Substitutions in a minibinder against a Methylomarinovum PqqD family protein

Target, a PqqD family protein or one domain of it: MNRQQRYHIPDYVLFQQLENETVLLNLEDGYYYGLDDLGTRIWQMLKQGDSLGECLEWILENYEVSPEQAEKDLEALIRHMTEKGLIEPAGS

Starting 66-residue minibinder: MTEEERIEKRWNLLAKIIKKHLVEEEGLSEKQVDKVLEKVKKLHYENKGKEHNIDLQALVDEVRAQ

Co-folded model of the target and the binder:
């Protein structure tokens, strides 16, 4: 995992959220997606410019999980969002 | 939360996204927006709120032609 990696949200991704649920609509392919409470928080952090390392630290501070499990879960979430066109790597 | 409650919550969020987009970026009337939302809602519930492709531009084009 590159802990320095940051992401940005493409202009064609629309979203709305209420409490611990988020719905995302990708206007380029017309698909929409739901995020649960963890996914919603990570989405908020990425949107405000936080790095993967900052996201990982937040998970470890707020969940009772091993660092290894937190990293696996975060990597899977990031891969999923990237594959759906919901986030893009910021330059490095 | 039950499956039915999650489907409805996600519909409400999706409807807010689409309505805002249709008014602000497409300039549709309230009547045109309502027609688009009716069609999307039907698809959303038929798919039980799961990920689904919405050809939103096709729906916009259809209501504009009326």
């Amino acid at each position: 995992m590159n802990r320095q990696q940051r992401y940005h949200i493409p202009d064609y991704v629309l979203f709305q959220q209420l409490e611990n649920e988020t719905v995302l609509l990708n206007l380029e392919d017309g698909y929409y997606y739901g995020l649960d409470d963890l996914g919603t928080r990570i989405w908020q952090m990425l949107k405000q410019g936080d790095s993967l390392g900052e996201c990982l630290e937040w998970i470890l501070e707020n969940y009772e999980v091993s660092p290894e499990q937190a990293e696996k879960d975060l990597e899977a979430l990031i891969r999923h969002m990237t594959e759906k066109g919901l986030i893009e790597p910021a330059g490095s | 939360m039950t499956e039915e409650e999650r489907i409805e919550k996600r519909w409400n969020l999706l409807a807010k996204i689409i309505k805002k987009h249709l008014v602000e970026e497409e300039g549709l009337s309230e009547k045109q927006v309502d027609k688009v939302l009716e069609k999307v809602k039907k698809l959303h519930y038929e798919n039980k709120g799961k990920e689904h492709n919405i050809d939103l531009q096709a729906l916009v084009d259809e209501v504009r032609a009326q």

The site lay mostly on the target's β-strands. Binder helix 1 ran across target Leu14, Gln16, Val23 and Leu25, with basic side chains facing target Glu19 and Glu21. Binder helix 2 and the loop after it met the target's tyrosine-rich stretch from Asp29 to Tyr33.

Every structure and outcome here reflects a computed prediction of the interface, not a laboratory measurement. Each mutant was built on and compared with the current lead, initially the starting design, and its substitutions were carried forward only if it took the lead.

Mutant 1 carried R10I and I54A. Binder Arg10, on helix 1, had formed a salt bridge with target Glu21 and rested against Val23 and Gly34. In the binder loop, Ile54 had shared a backbone hydrogen bond with target Gly30 and leaned on Tyr32. The mutant greatly underperformed the starting design in silico. Ile10 only grazed target Val23, Ala54 hardly reached Gly30, and binder Leu13 lost target Gln17. The smaller side chains probably loosened two separate anchors at once.

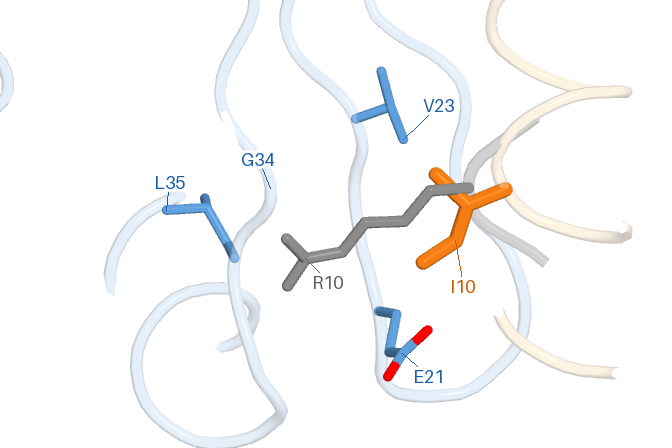
R10I beside target Glu21, Val23 and Gly34, with the old side chain gray, the new one orange and target residues blue. Each close-up shows one of several predicted models, with close polar atoms joined by dashes; the text follows the consensus of the predictions, so the two can differ.

Mutant 2 combined R10N with I18V, both on helix 1. Arg10 had paired with target Glu21, whereas Ile18 had only brushed target Leu25. In silico, this pair underperformed. Val18 remained marginal, and Asn10 kept just a trace of contact with target Val23. A short, neutral amide presumably lacked both the reach and the charge to hold the glutamate.

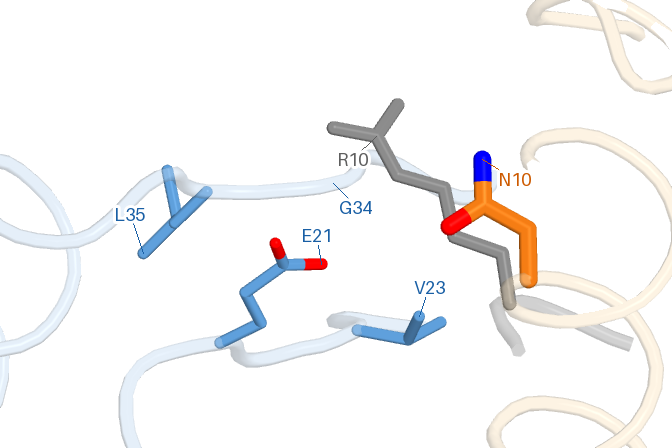
R10N with target Glu21, Val23 and Gly34.

Mutant 3 introduced R6N and I17L on helix 1. Arg6 had made another salt bridge to target Glu21, and Ile17 had nestled among target Leu14, Phe15, Gln16, Val23 and Leu25. It underperformed in silico by a wide margin. Asn6 scarcely met Glu21, Leu17 lost Val23 and Leu25, and binder Arg10 and Leu13 also shed contacts. Lost charge, altered branching or both may have unsettled the helix.

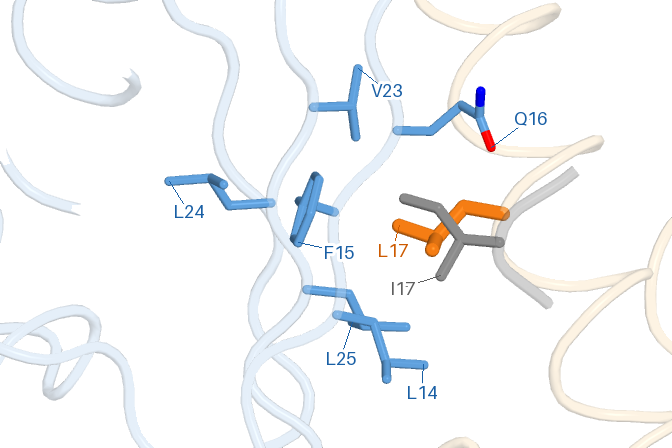
I17L among target Leu14, Phe15, Gln16, Val23 and Leu25.

Mutant 4 paired R6H with K9L. Arg6 had bridged to target Glu21, while Lys9, a helical turn along, had bridged to target Glu19 and lain against Leu18 and Glu21. The result underperformed the current lead in silico. His6 offered Glu21 a hydrogen bond and Leu9 preserved the packing, but both salt bridges were gone. Weaker attraction to this acidic patch was a plausible cause.

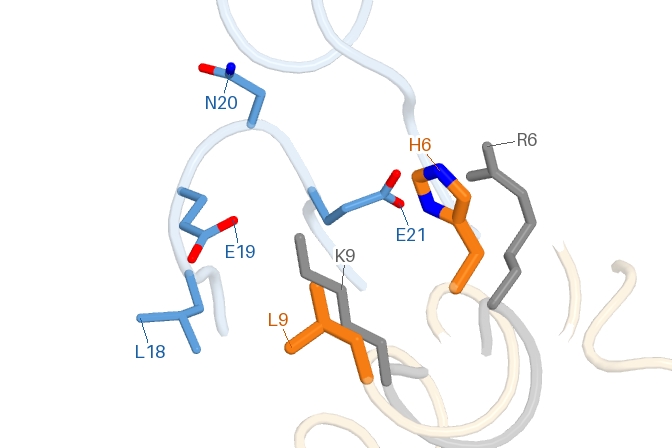
K9L and R6H near target Leu18, Glu19 and Glu21.

Mutant 5 contained L14V and I17L. Binder Leu14, on helix 1, had touched target Val23 and Tyr32, next to the patch covered by binder Ile17. This combination underperformed heavily in silico. Val14 kept its partners, but Leu17 lost target Gln16. Further along, binder Arg6 lost its salt bridge, Lys9 its packing with target Glu21, and Arg10 its contact with Val23. Modest changes in hydrophobic shape seemed to affect how the whole helix sat.

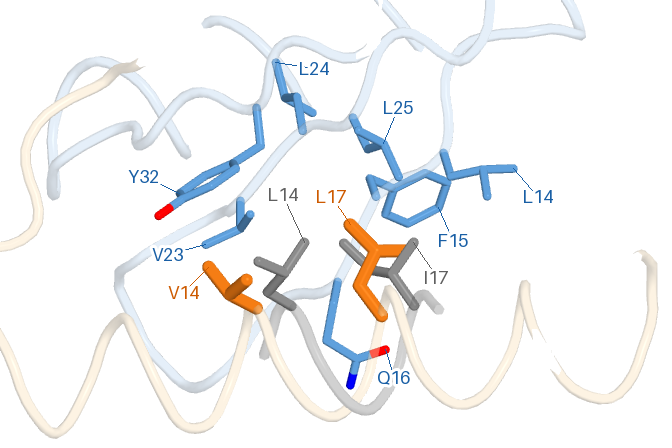
I17L and L14V with target Gln16, Val23, Leu25 and Tyr32.

Mutant 6 brought L14I and L56Q. Binder Leu14 had spanned target Val23 and Tyr32, and Leu56, on helix 3, had lightly touched target Leu25. It severely underperformed in silico. The binder could not be placed reliably, leaving no new contacts to interpret. A β-branched residue in helix 1 or a polar one near the target leucine could have been responsible.

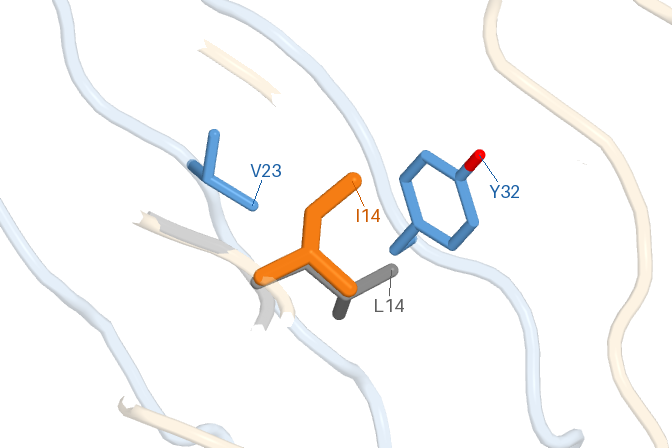
L14I beside target Val23 and Tyr32.

Mutant 7 carried R10Q and L13R on helix 1. Arg10 had bridged to target Glu21, and Leu13 had covered target Gln16, Gln17, Glu21 and Val23. The current lead far outperformed it in silico. No dependable binding arrangement emerged. Removing a paired charge while putting another into a closely packed position was a possible explanation.

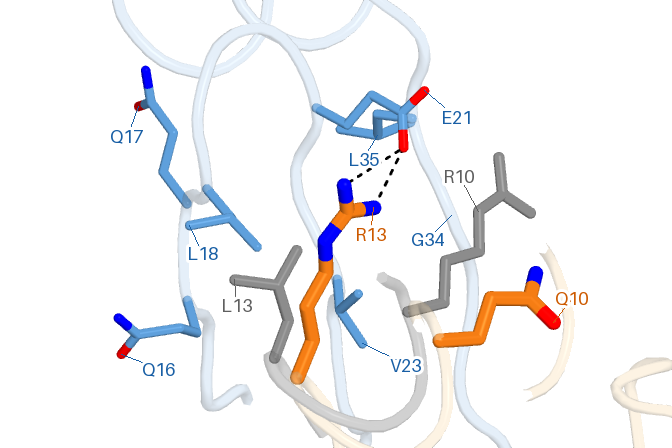
L13R and R10Q with target Gln16, Gln17, Glu21 and Val23.

Mutant 8 joined K9L to H44F. Lys9 had formed the salt bridge to target Glu19, and His44, on helix 2, had both packed against and hydrogen-bonded to target Tyr32. This mutant outperformed the starting design in silico and became the current lead. Leu9 still lay against target Leu18 and Glu21, and Phe44 against Tyr32, without the polar bonds. Nonpolar packing may have been worth more here. K9L had also appeared in mutant 4, which suggested that its partner mattered, but neither substitution was tested alone.

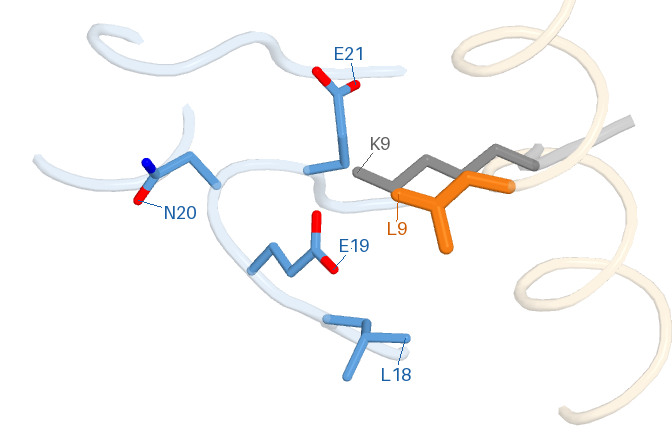
K9L near target Leu18, Glu19 and Glu21.

Mutant 9 introduced L14W and I17W. Binder Leu14 had contacted target Val23 and Tyr32, and Ile17 the strand surface around target Phe15 and Leu25. In silico it underperformed drastically, and its position on the target was uncertain. Two indole rings were probably too bulky for the space between helix and strands.

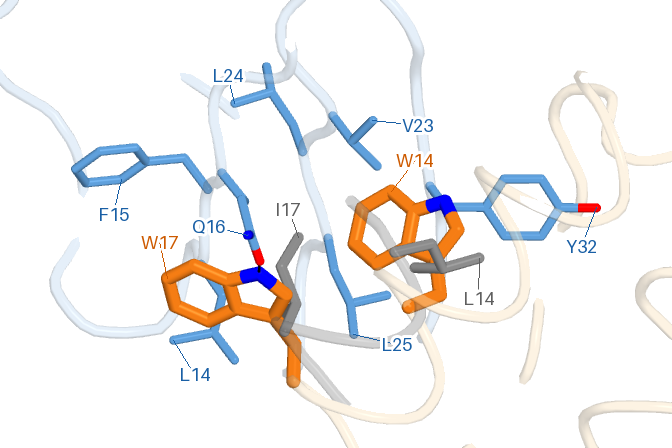
I17W and L14W with target Phe15, Val23, Leu25 and Tyr32.

Mutant 10 changed the binder loop with K50E and N53Q. Lys50 had hydrogen-bonded through its backbone to target Tyr32, while Asn53 had bonded to the backbone of target Asp29 and touched Tyr31. The pair outperformed the current lead in silico and was carried forward. Those interactions all persisted, and Gln53 additionally reached target Gly30. The longer amide may have fitted more snugly, although the charge reversal at position 50 could also have contributed.

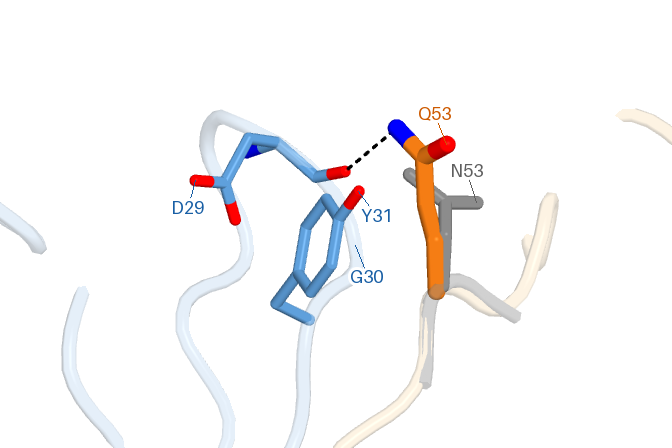
N53Q beside target Asp29, Gly30 and Tyr31.

Mutant 11 combined R10E and E50N. Besides its contacts with target Glu21, Val23 and Gly34, Arg10 had by now formed a hydrogen bond to the backbone of target Leu35. Glu50 had bonded through its backbone to target Tyr32. The mutant underperformed sharply in silico. Asn50 kept that bond and binder Gln53 gained packing with target Asp29, but Glu10 sat close to target Glu21 and binder Arg6 lost its salt bridge. Repulsion between carboxylates was the likeliest cause.

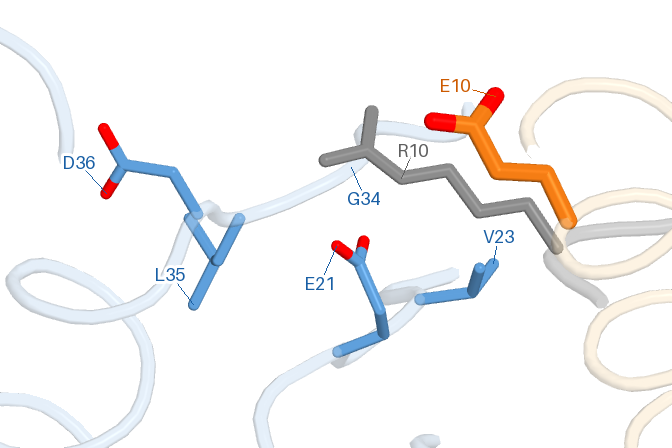
R10E with target Glu21, Val23, Gly34 and Leu35.

Mutant 12 carried H21Y and L22M on helix 1. His21 had rested on target Leu14 and Leu27, whereas Leu22 had no consistent partner on the target. Outperforming the current lead in silico, this mutant replaced it. Tyr21 met the same leucines, and Met22 stayed unengaged. A larger aromatic ring might have covered the leucines better, but the unchanged partners left the cause open.

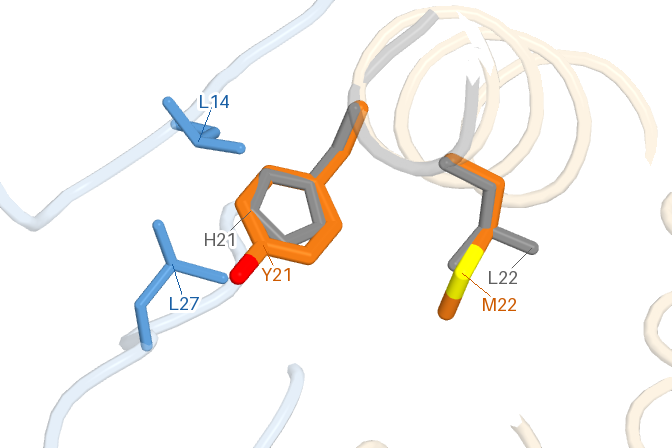
H21Y and L22M with target Leu14 and Leu27.

Mutant 13 paired L14M with E51D. Binder Leu14 had lain against target Val23 and Tyr32, and Glu51, in the loop, had touched target Tyr33 and formed a salt bridge with Lys84. It underperformed by a large margin in silico. Met14 retained its partners, and binder Leu13 gained target Leu18. Asp51 kept Tyr33 but exchanged the salt bridge for a hydrogen bond to the backbone of target Gly34. The shorter acid probably could not reach the lysine, and methionine's flexibility may have added a cost.

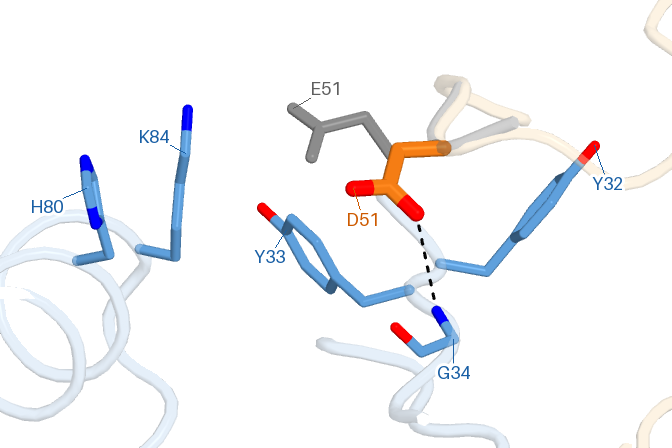
E51D near target Tyr33, Gly34 and Lys84.

Mutant 14 contained L14F and F44Y. Both original residues had pressed against target Tyr32, with binder Leu14 also meeting target Val23. The current lead outperformed this mutant in silico. Phe14 traded Val23 for target Leu25, and Tyr44 stayed on Tyr32 without adding a hydrogen bond. New contacts from binder Leu13 to target Leu18 and binder Glu51 to target Tyr31 apparently did not offset a poorer fit of one or both rings.

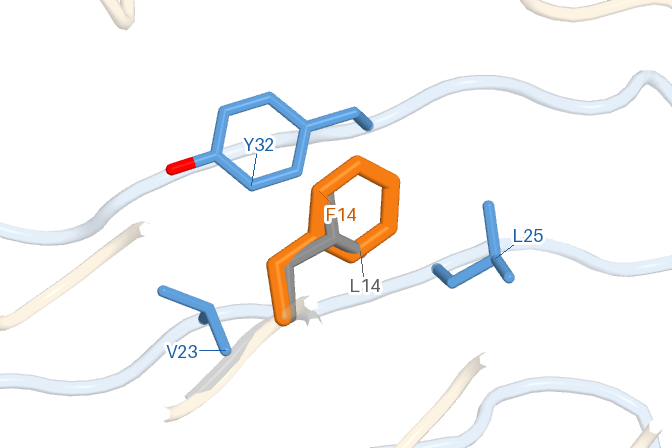
L14F among target Val23, Leu25 and Tyr32.

Mutant 15 brought R10Y and G49I. Arg10 had engaged target Glu21, Val23, Gly34 and Leu35, while Gly49, in the loop, had only skimmed target Tyr32. In silico, the mutant greatly underperformed. Tyr10 reached the same partners, with a hydrogen bond replacing the salt bridge, and Ile49 made no lasting contact. Binder Glu50 lost its bond to Tyr32, and Arg6 its packing against Glu21. Either the missing charge or a loop deprived of glycine's flexibility could have explained it.

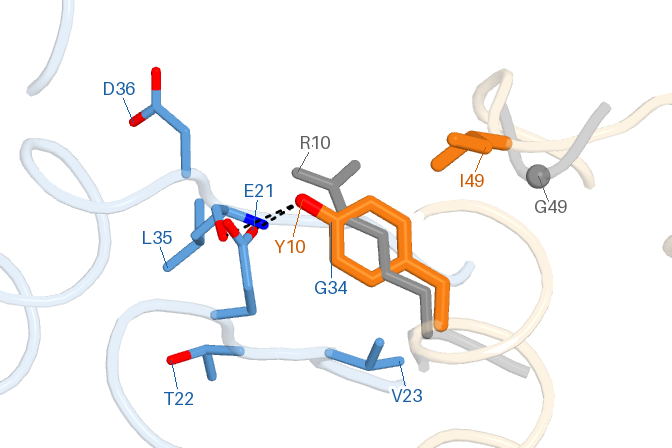
R10Y and G49I with target Glu21, Val23, Gly34 and Leu35.

Mutant 16 introduced I17Y and E51L. Ile17 had occupied the patch around target Phe15, Val23 and Leu25, and Glu51 had contacted target Tyr33 and Lys84. These substitutions underperformed severely in silico, giving no trustworthy model of the complex. Tyrosine may have crowded the patch, while leucine could not have paired with the lysine's charge.

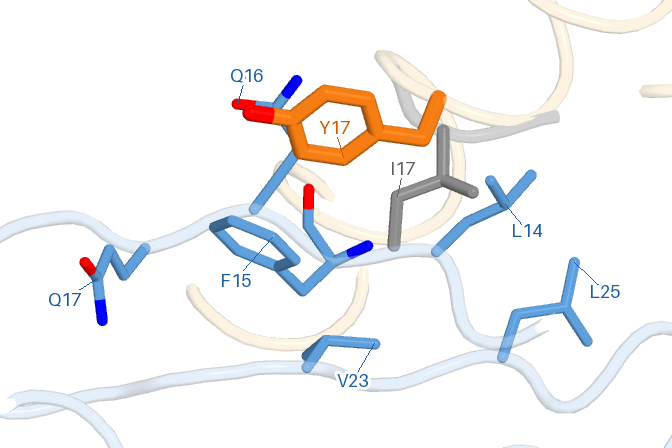
I17Y laid onto the earlier design's pose, with target Leu14, Phe15, Gln16, Val23 and Leu25.

Mutant 17 combined I54T and L56E. Ile54 had held target Gly30 by its backbone and Tyr32 by packing, and Leu56 had come to rest against target Leu25. It underperformed the current lead heavily in silico. No reliable placement was found, so the reason remained a guess: polar and charged groups were probably poor company for the target's aromatic ring and leucine.

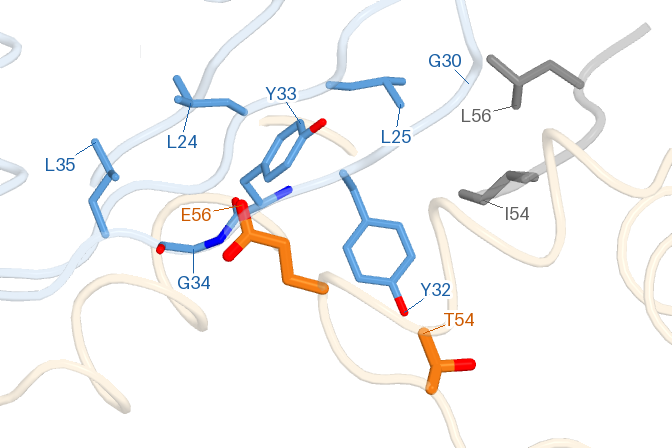
I54T and L56E laid onto the earlier design's pose, with target Leu25, Gly30 and Tyr32.

Mutant 18 carried R10L and L14F. Arg10 had made polar bonds to target Glu21 and Leu35, and binder Leu14 had touched target Val23 and Tyr32. In silico, the current lead outperformed it by far. Leu10 lay against Glu21 and Val23 with neither bond, Phe14 kept the leucine's partners this time, and binder Gln53 lost target Gly30. Hydrophobic contact seemed unable to replace arginine's chemistry, though the bulk of Phe14 may have shared the blame.

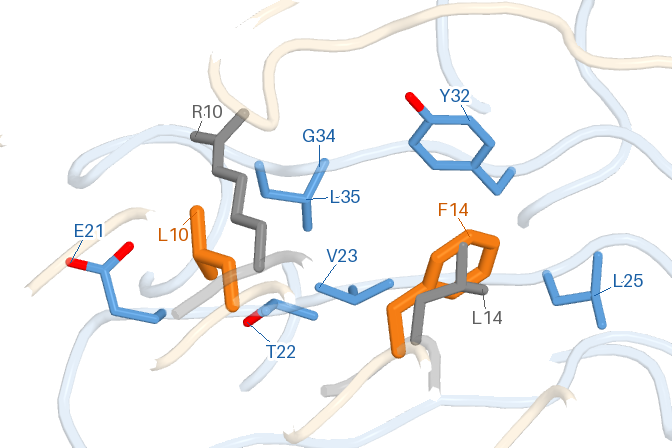
R10L and L14F with target Glu21, Val23, Tyr32 and Leu35.

Mutant 19 paired N47D with E50A. Asn47, on helix 2, had made glancing contact with target Tyr32, to which the backbone of Glu50 had been hydrogen-bonded. The mutant underperformed in silico. Ala50 preserved that bond, Asp47 had no stable contact, and binder Arg10 lost its bond to target Leu35. The local contacts did not clearly explain the result.

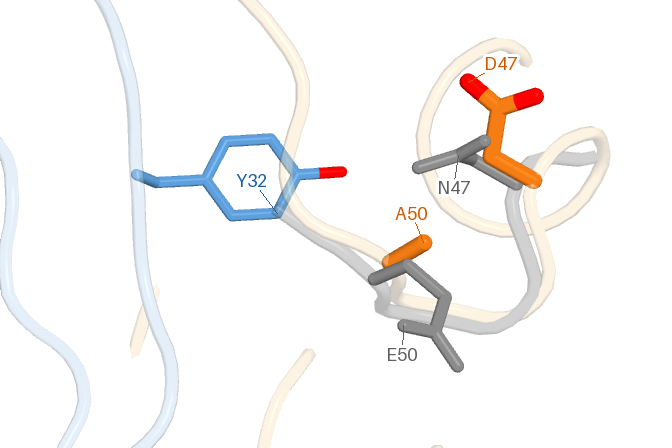
E50A and N47D near target Tyr32.

The best design overall was mutant 12, which had accumulated K9L, H21Y, L22M, H44F, K50E and N53Q. It far outperformed the starting design in silico, and its interface was predicted with confidence.

Final sequence: MTEEERIELRWNLLAKIIKKYMVEEEGLSEKQVDKVLEKVKKLFYENKGEEHQIDLQALVDEVRAQ

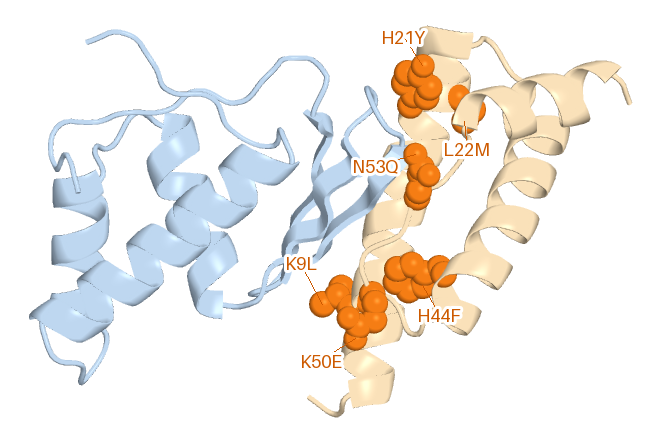
The final complex, with the target pale blue, the binder pale orange and side chains that differ from the start as orange spheres.

Against this target, the predictions favored a helix with closely fitted aliphatic side chains over the strands: binder Leu13, Leu14 and Ile17, gathered around target Val23. They also favored arginines at binder positions 6 and 10, facing target Glu21. Arg10 combined charge, packing and a hydrogen bond to the target backbone, and no replacement supplied all of these. On either side of this core, the preferred design placed Leu9 against target Leu18 and Tyr21 against target Leu14 and Leu27.

Along the target's tyrosines, the predictions favored nonpolar binder Phe44 and Ile54 against Tyr32, with binder Leu56 covering target Leu25 nearby. The binder loop supplied backbone hydrogen bonds from positions 50, 52 and 54, an amide at 53 for the backbone of target Asp29, and an acid at 51 long enough to reach target Lys84.

Because substitutions came in pairs, each single-position preference remained an inference. The predictions disfavored designs with a neutral or acidic residue at binder position 10, altered branching or aromatic bulk at 14 and 17, a charge at 13, a shorter or nonpolar residue at 51, a small or polar one at 54, or a polar one at 56.